Engineer: The target is the bacterial addiction module toxin RelE: MPTSYKFLITKRAKQDLDKLPVTIRKRIRDKLQFFIANDEPLHFAEKLKERKEGDYRFRIGAYRIVVIVEEKIIYIVRVQHRREVYRK

The starting design is a 90-residue minibinder: MKKAKQTINPTKDFGNVEVKLENVKDPKTALKLVADAGKLVDRMVDEPEEKKPQVLKMGRKLLKKLKEKLPKQAELTDSYLQDLEELENE

Folding the sequences together gives this model.
């Protein structure tokens, strides 16, 4: 059964992804597709408490995918290496 | 001021997953348990570098046990194991 959730991507996040090697982009895309195929894809994400960066964050290897969720649309707003996101 | 959860106790947190593993009875619960374990390990990657190698070793051990005991969930478990391998090679 298909999930009702969809991913959409912002211009900024698209730019983030375009900087990454093709193999990394594919792994991120494949894992996000696996998550969205499940009934509750946000179960695989961590909810962000301060909400300045977004609503949730997926962790895929060394990368962090920040999203904002409105209804059943998951907006990817940033894709960053974990060392670029924060140090403390 | 901490943004992450309070200090994580890997022995306790991983142990809780192992206890739940002993009581898994259906595929939906198995998938949820593997996802919980993966998220726990992913969060521990953000630990200070001086703790990171030990936590990654414990997480890898847990994920290998989950793969052995819950083979129907291997696709997700392998994805988390791949993530750990990449982080160990950074």
């Amino acid at each position: 059964m298909p999930t009702s959730y969809k991913f959409l991507i912002t211009k900024r996040a698209k730019q983030d992804l375009d900087k990454l090697p093709v193999t990394i982009r594919k792994r991120i895309r494949d894992k996000l597709q696996f998550f969205i195929a499940n009934d509750e894809p946000l179960h695989f994400a961590e909810k962000l408490k301060e909400r300045k960066e977004g609503d949730y964050r997926f962790r895929i290897g060394a990368y962090r995918i920040v999203v904002i969720v409105e209804e059943k649309i998951i907006y990817i707003v940033r894709v960053q290496h974990r060392r670029e996101v924060y140090r403390k | 001021m901490k943004k992450a959860k309070q200090t994580i106790n890997p022995t306790k947190d991983f142990g809780n997953v192992e206890v739940k593993l002993e009581n898994v009875k259906d595929p939906k619960t198995a998938l949820k348990l593997v996802a919980d374990a993966g998220k726990l390990v992913d969060r521990m990657v953000d630990e200070p570098e001086e703790k990171k190698p030990q936590v990654l070793k414990m997480g890898r051990k847990l994920l290998k046990k989950l793969k052995e005991k819950l083979p129907k969930q291997a696709e997700l478990t392998d994805s988390y194991l791949q993530d750990l391998e990449e982080l160990e090679n950074e």

Where does it sit?

Analyst: Its second and fourth helices cover a site that includes RelE's aromatic F34, H43 and F44, a strand from R59 to R64, and the basic R27, K31, R82 and R83. Every structure and binding effect here is computed, not measured.

Engineer: The start is our baseline. Binder S79 hydrogen-bonds to target K31. Does S79F make a better or a worse binder?

Analyst: Neither; predicted binding stays comparable. The ring rests on target K31 and F34, perhaps making up for the lost hydrogen bond. We keep serine.

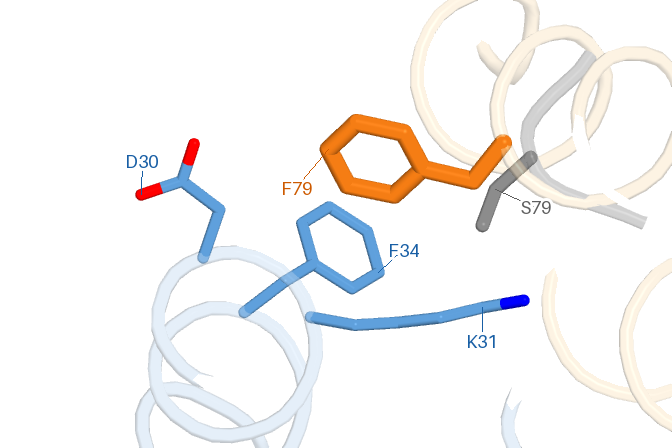
S79F near target D30, K31 and F34, with the old side chain gray, the new one orange and target residues blue. These views use one predicted model apiece and draw its polar contacts as dashes; the text counts only contacts that most of the models share.

Engineer: Binder K32 lies against target H43. Does binding survive K32Y intact?

Analyst: Yes, and it is predicted to improve. Tyrosine reaches both H43 and F44 on the target, and its ring probably suits that aromatic patch better than lysine does. K32Y joins the baseline.

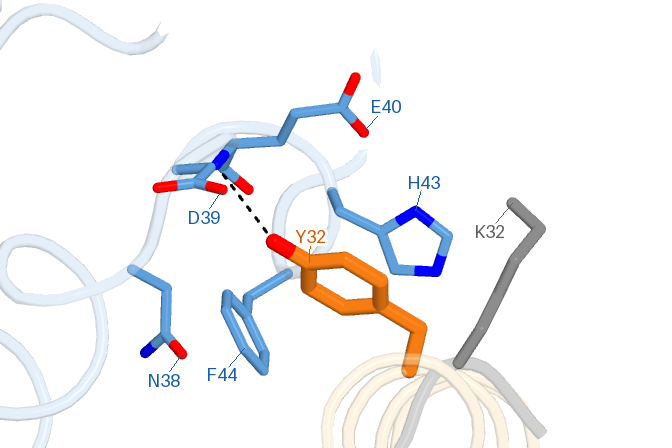
K32Y with target E40, H43 and F44.

Engineer: Binder Y80 grazes target K31 and F44. How does binding shift, if at all, with Y80I?

Analyst: It doesn't shift appreciably in the prediction. Isoleucine only brushes target K31. Salt bridges appear elsewhere, but the ring seems to add little, and the baseline stands.

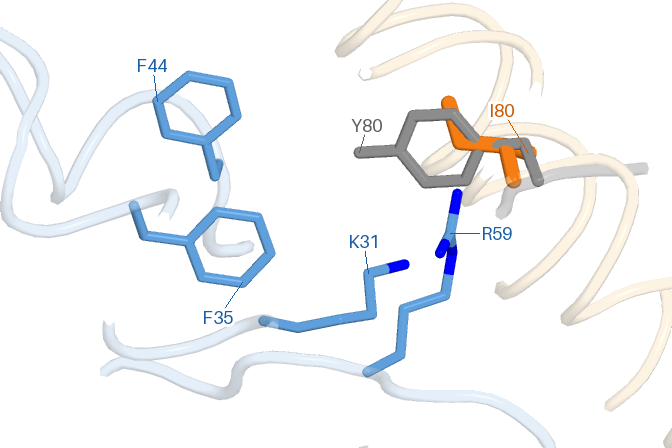
Y80I with target K31, F35 and F44.

Engineer: Binder K28 pairs with target D39, binder L31 sits on target F34 and F44, and binder V45 skims target R82. If I order K28R, L31Y and V45A together, should I expect better or worse than the baseline?

Analyst: Far worse; predicted binding drops sharply, and no reliable pose emerges. Tyrosine might crowd the phenylalanines, but no single mutation can be blamed.

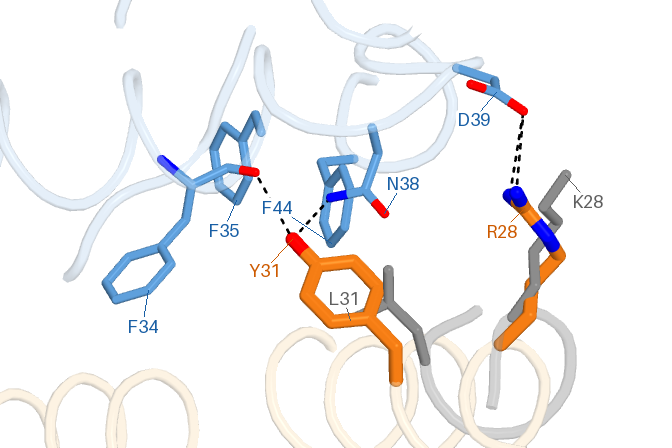
L31Y and K28R with target F34, D39 and F44.

Engineer: Binder L76 rests on target F34. Is L76D a better or a worse binder?

Analyst: A far worse one, by prediction, with no dependable placement on RelE. Burying a charge against a phenylalanine probably costs water interactions that nothing replaces.

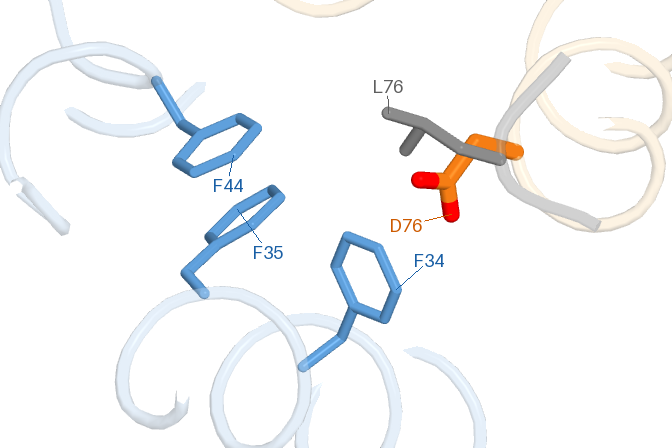
L76D laid onto the earlier design's pose, with target F34, F35 and F44.

Engineer: Binder D42 lies against target R59, with a backbone hydrogen bond. Does binding hold up under D42Q?

Analyst: Yes, and the predicted gain is large. Glutamine stays against target R59 and hydrogen-bonds to the backbone of R59 and G61. Its extra length and its amide, which can donate hydrogen bonds, likely suit the strand. Binder E49 also gains a salt bridge to target R82. D42Q enters the baseline.

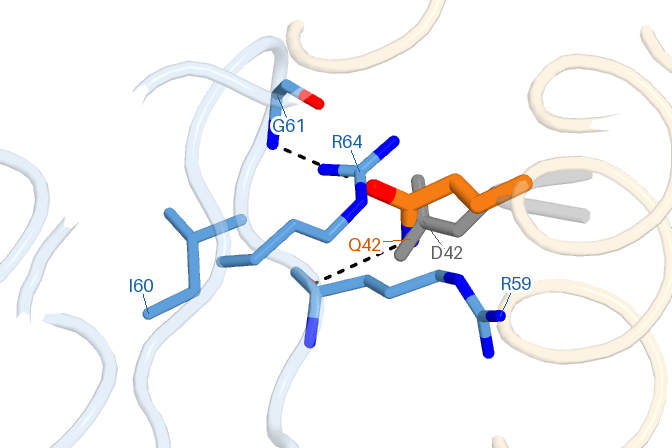
D42Q with target R59, I60, G61 and R64.

Engineer: Binder V45 has a backbone hydrogen bond with target R82, and binder Y80 touches target K31. Binder D83 pairs with target R27 and K31, contacts I60 and G61, and bonds to G61's backbone. How does binding shift with V45K, Y80E and D83S?

Analyst: The prediction shifts far downward, leaving no trustworthy pose. Losing the aspartate's network is a plausible cause, as is adding lysine near target R82, but this design can't separate them.

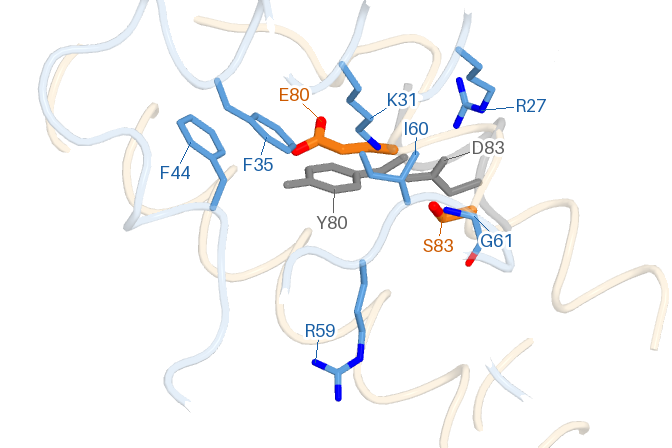
D83S and Y80E laid onto the earlier design's pose, with target R27, K31 and G61.

Engineer: Binder Y32 now covers target E40, H43 and F44. Would Y32G bind better or worse than the baseline?

Analyst: Worse; computed binding drops. Glycine hardly reaches target H43, and binder D36 loses its hydrogen bond to that histidine. The ring's coverage seems to matter, and glycine may also loosen the helix.

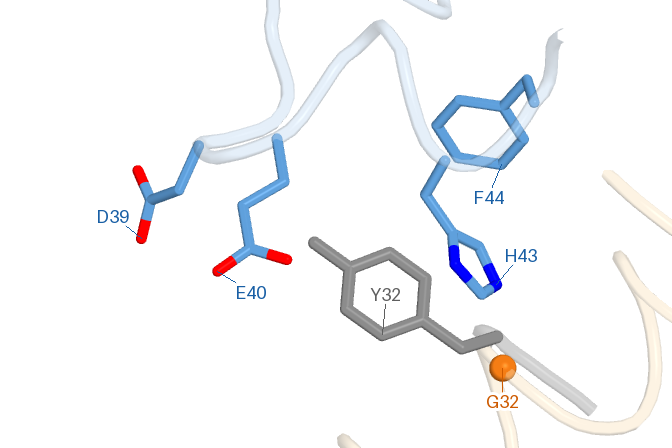
Y32G with target E40, H43 and F44.

Engineer: Binder E49, in a loop, forms salt bridges with target R82 and R83. Does E49L make a better or a worse binder?

Analyst: A worse binder, as modelled. Leucine finds no lasting contact, and binder Q42 loses its bond to target G61. The arginines probably need a polar partner here.

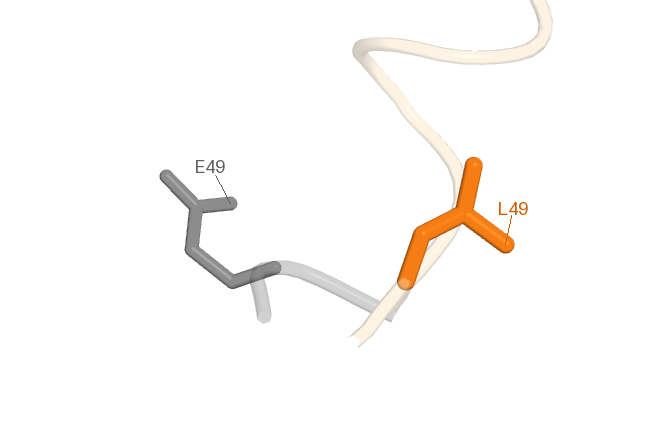
E49L, with the old binder laid onto the new pose and no target residue close enough to draw.

Engineer: Binder T77 has no stable contact with RelE. Does binding survive T77V intact?

Analyst: Yes, it is predicted to stay about the same. The similarly sized valine makes no lasting contact either, and the baseline is unchanged.

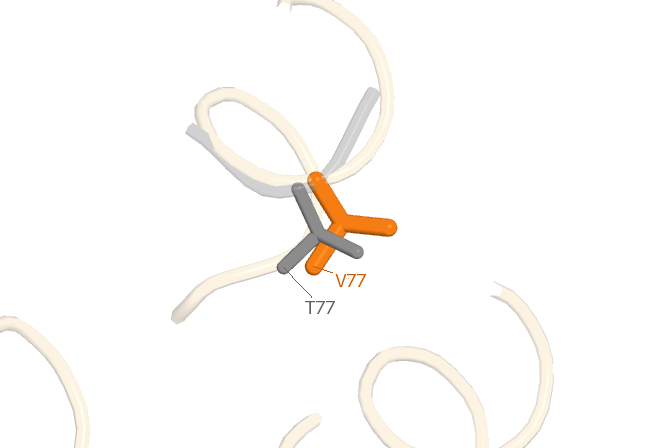
T77V, with no target residue close enough to draw.

Engineer: Binder L87 nestles against target G61, A62 and R82. Which way, if any, does L87E move binding?

Analyst: Steeply downward, in the prediction. Glutamate bridges to target R82 but gives up G61 and A62, while binder D46 and E49 lose their bridges to that arginine. It seems to displace existing partners while sacrificing useful nonpolar packing.

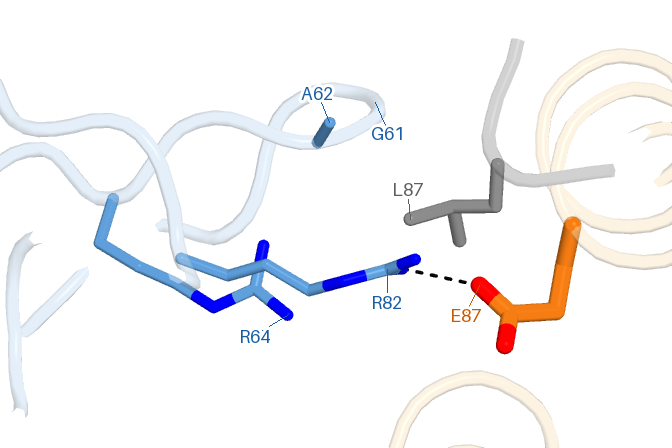
L87E with target G61, A62 and R82.

Engineer: Binder Y32 covers target E40, H43 and F44, and binder Q42 grips the target backbone at R59 and G61. Binder E90 bonds to target H81 and pairs with R82 and R83. Would an order combining Y32R, Q42N and E90Q bind better or worse?

Analyst: Worse; expected binding falls. The arginine pairs with target E40 but leaves F44, the shorter asparagine misses the backbone bonds, and the glutamine hydrogen-bonds without forming salt bridges. Any of these could contribute.

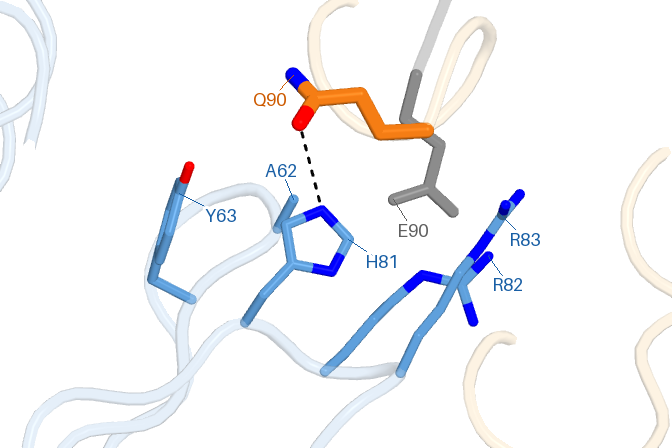
E90Q with target A62, H81, R82 and R83.

Engineer: Binder G15, in the first helix, makes no persistent target contact. Is G15S better or worse?

Analyst: Neither; it is predicted to be comparable. Serine also stays off the target. Binder Q42 and E86 lose bonds to the target backbone, apparently at little cost. We keep glycine.

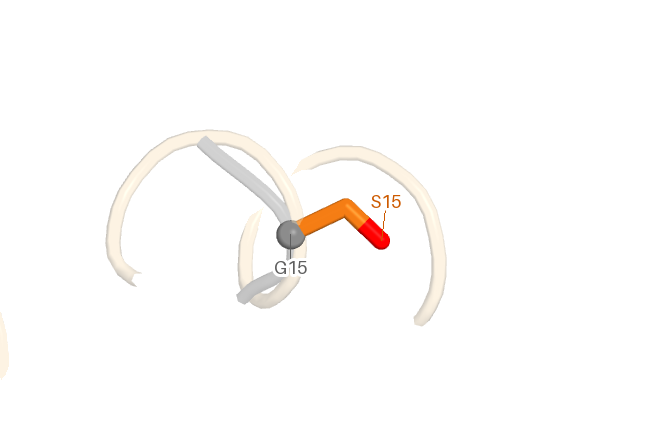
G15S, with no target residue close enough to draw.

Engineer: Binder L31 sits on target F34 and F44, while binder P48 and T77 have no regular contact. Does binding survive L31I, P48R and T77V together?

Analyst: Yes, and the prediction improves. Isoleucine keeps only target F44, the other new side chains stay clear of RelE, and binder Y32 gains a bond to target E40's backbone. T77V alone gives that bond too, without improving, so the contacts don't explain the gain. All three join the baseline.

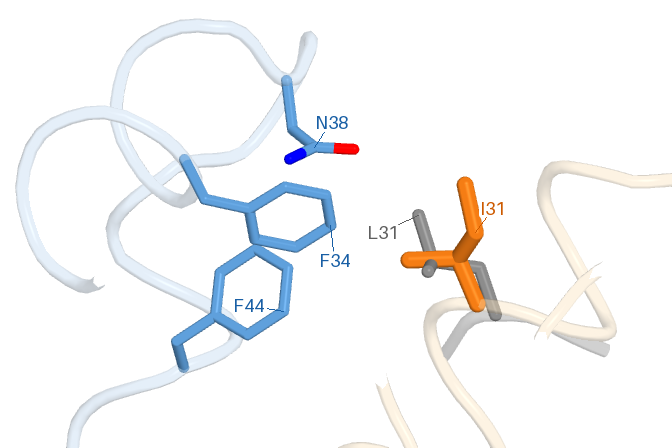
L31I with target F34, N38 and F44.

Engineer: Binder E49 now pairs with target R82. How does binding shift with E49N?

Analyst: No real shift is predicted. Asparagine hydrogen-bonds to target R82. Given the result with leucine, a polar contact seems to matter more here than a full charge. The baseline keeps glutamate.

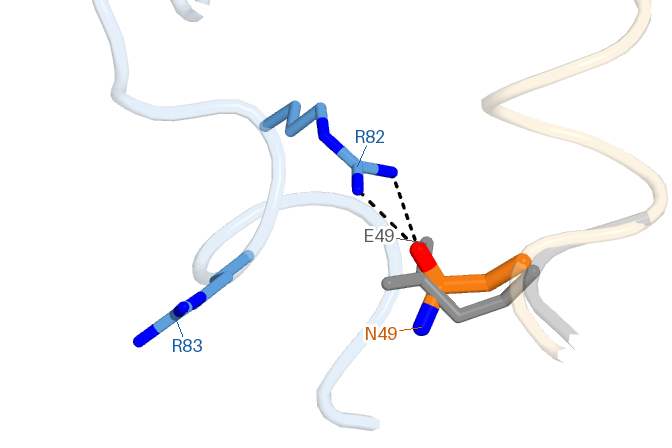
E49N with target R82 and R83.

Engineer: Binder E68, in the third helix, has no settled contact with RelE. Should I expect E68K to bind better or worse?

Analyst: Neither; predicted binding is about the same. Lysine is also out of contact, which probably makes the charge reversal tolerable. It isn't carried forward.

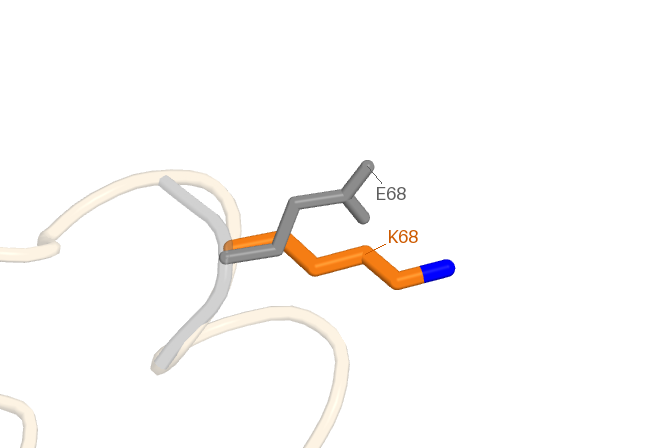
E68K, with no target residue close enough to draw.

Engineer: Binder E90, the last residue, bridges to target R82 and R83. Does E90I make a better or a worse binder?

Analyst: A worse one, according to the prediction. Isoleucine leans on target A62 and R82, but that packing apparently can't replace the salt bridges.

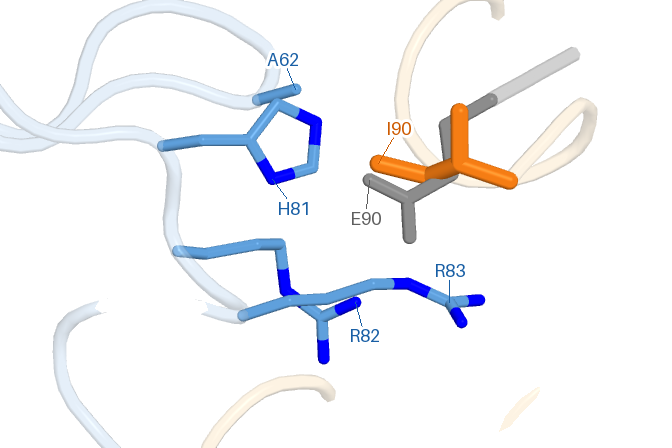
E90I with target A62, R82 and R83.

Engineer: Binder E49 pairs with target R82. Binder E86 pairs with target R27, lies along G61 to Y63 and bonds to A62's backbone. Binder L87 touches target G61, A62 and R82. Does binding withstand E49W, E86I and L87T?

Analyst: No, it is predicted to weaken. Tryptophan rests on target R82, isoleucine on R27 and G61, and threonine only grazes G61. Lost charge pairing and thinner packing probably contribute, in unknown shares.

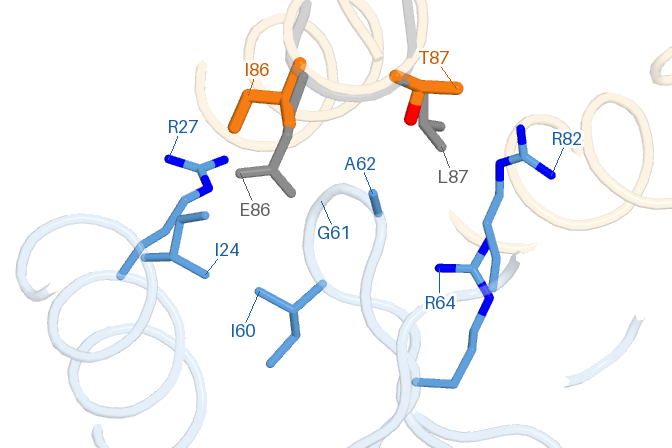
E86I and L87T with target R27, G61, A62 and R82.

Engineer: Binder E49 pairs with target R82, binder S79 bonds to target K31, and binder E90 pairs with target R82 and R83. How does binding shift with E49M, S79T and E90Q?

Analyst: Downward, as computed. Methionine has no lasting contact, threonine keeps the bond to target K31, and glutamine touches target A62 and bonds to H81. The lost salt bridges are the likeliest cause, though no mutation is isolated.

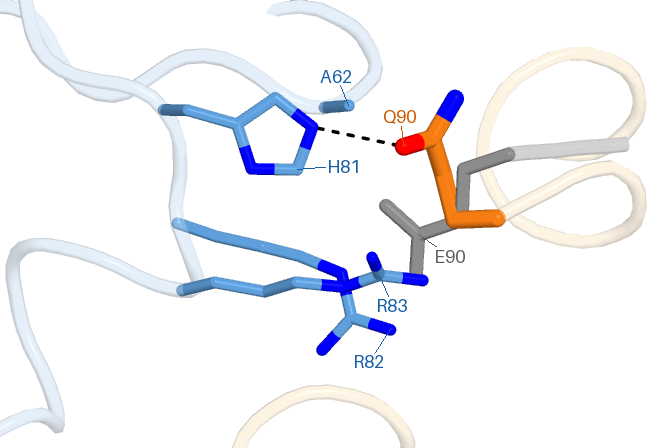
E90Q with target A62, H81, R82 and R83.

Engineer: Which design comes out best overall?

Analyst: The one carrying L31I, K32Y, D42Q, P48R and T77V. It is predicted to bind far better than the start, with a confidently modelled interface: MKKAKQTINPTKDFGNVEVKLENVKDPKTAIYLVADAGKLVQRMVDEREEKKPQVLKMGRKLLKKLKEKLPKQAELVDSYLQDLEELENE

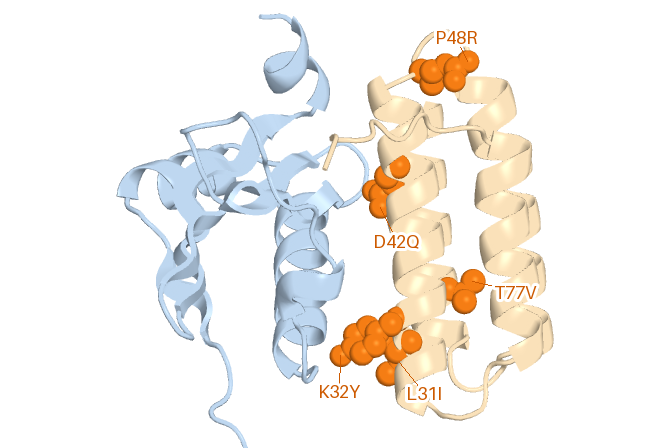
The final complex, with the target pale blue, the binder pale orange and side chains that differ from the start as orange spheres.

Engineer: What does RelE want from a binder?

Analyst: The predictions favor nonpolar cover for the target's F34, H43 and F44 patch, from binder Y32, L76 and an aliphatic residue at 31. Along the target strand, they favor glutamine at binder 42 to reach the backbone, and leucine at 87 against target G61 and A62.

The basic residues call for acidic or polar partners. Binder E90 pairs with target R82 and R83, and glutamate or asparagine serves at binder 49. Binder D46 pairs with target R59, R64 and R82, binder D83 with target R27 and K31, and binder E86 with target R27, though none of these three is changed alone.

Binder positions 15, 68, 77, 79 and 80 tolerate the single mutations tried. The predictions argue against glycine at 32, aliphatic replacements at 49 or 90, and acids at 76 or 87, even when the acid gains a salt bridge.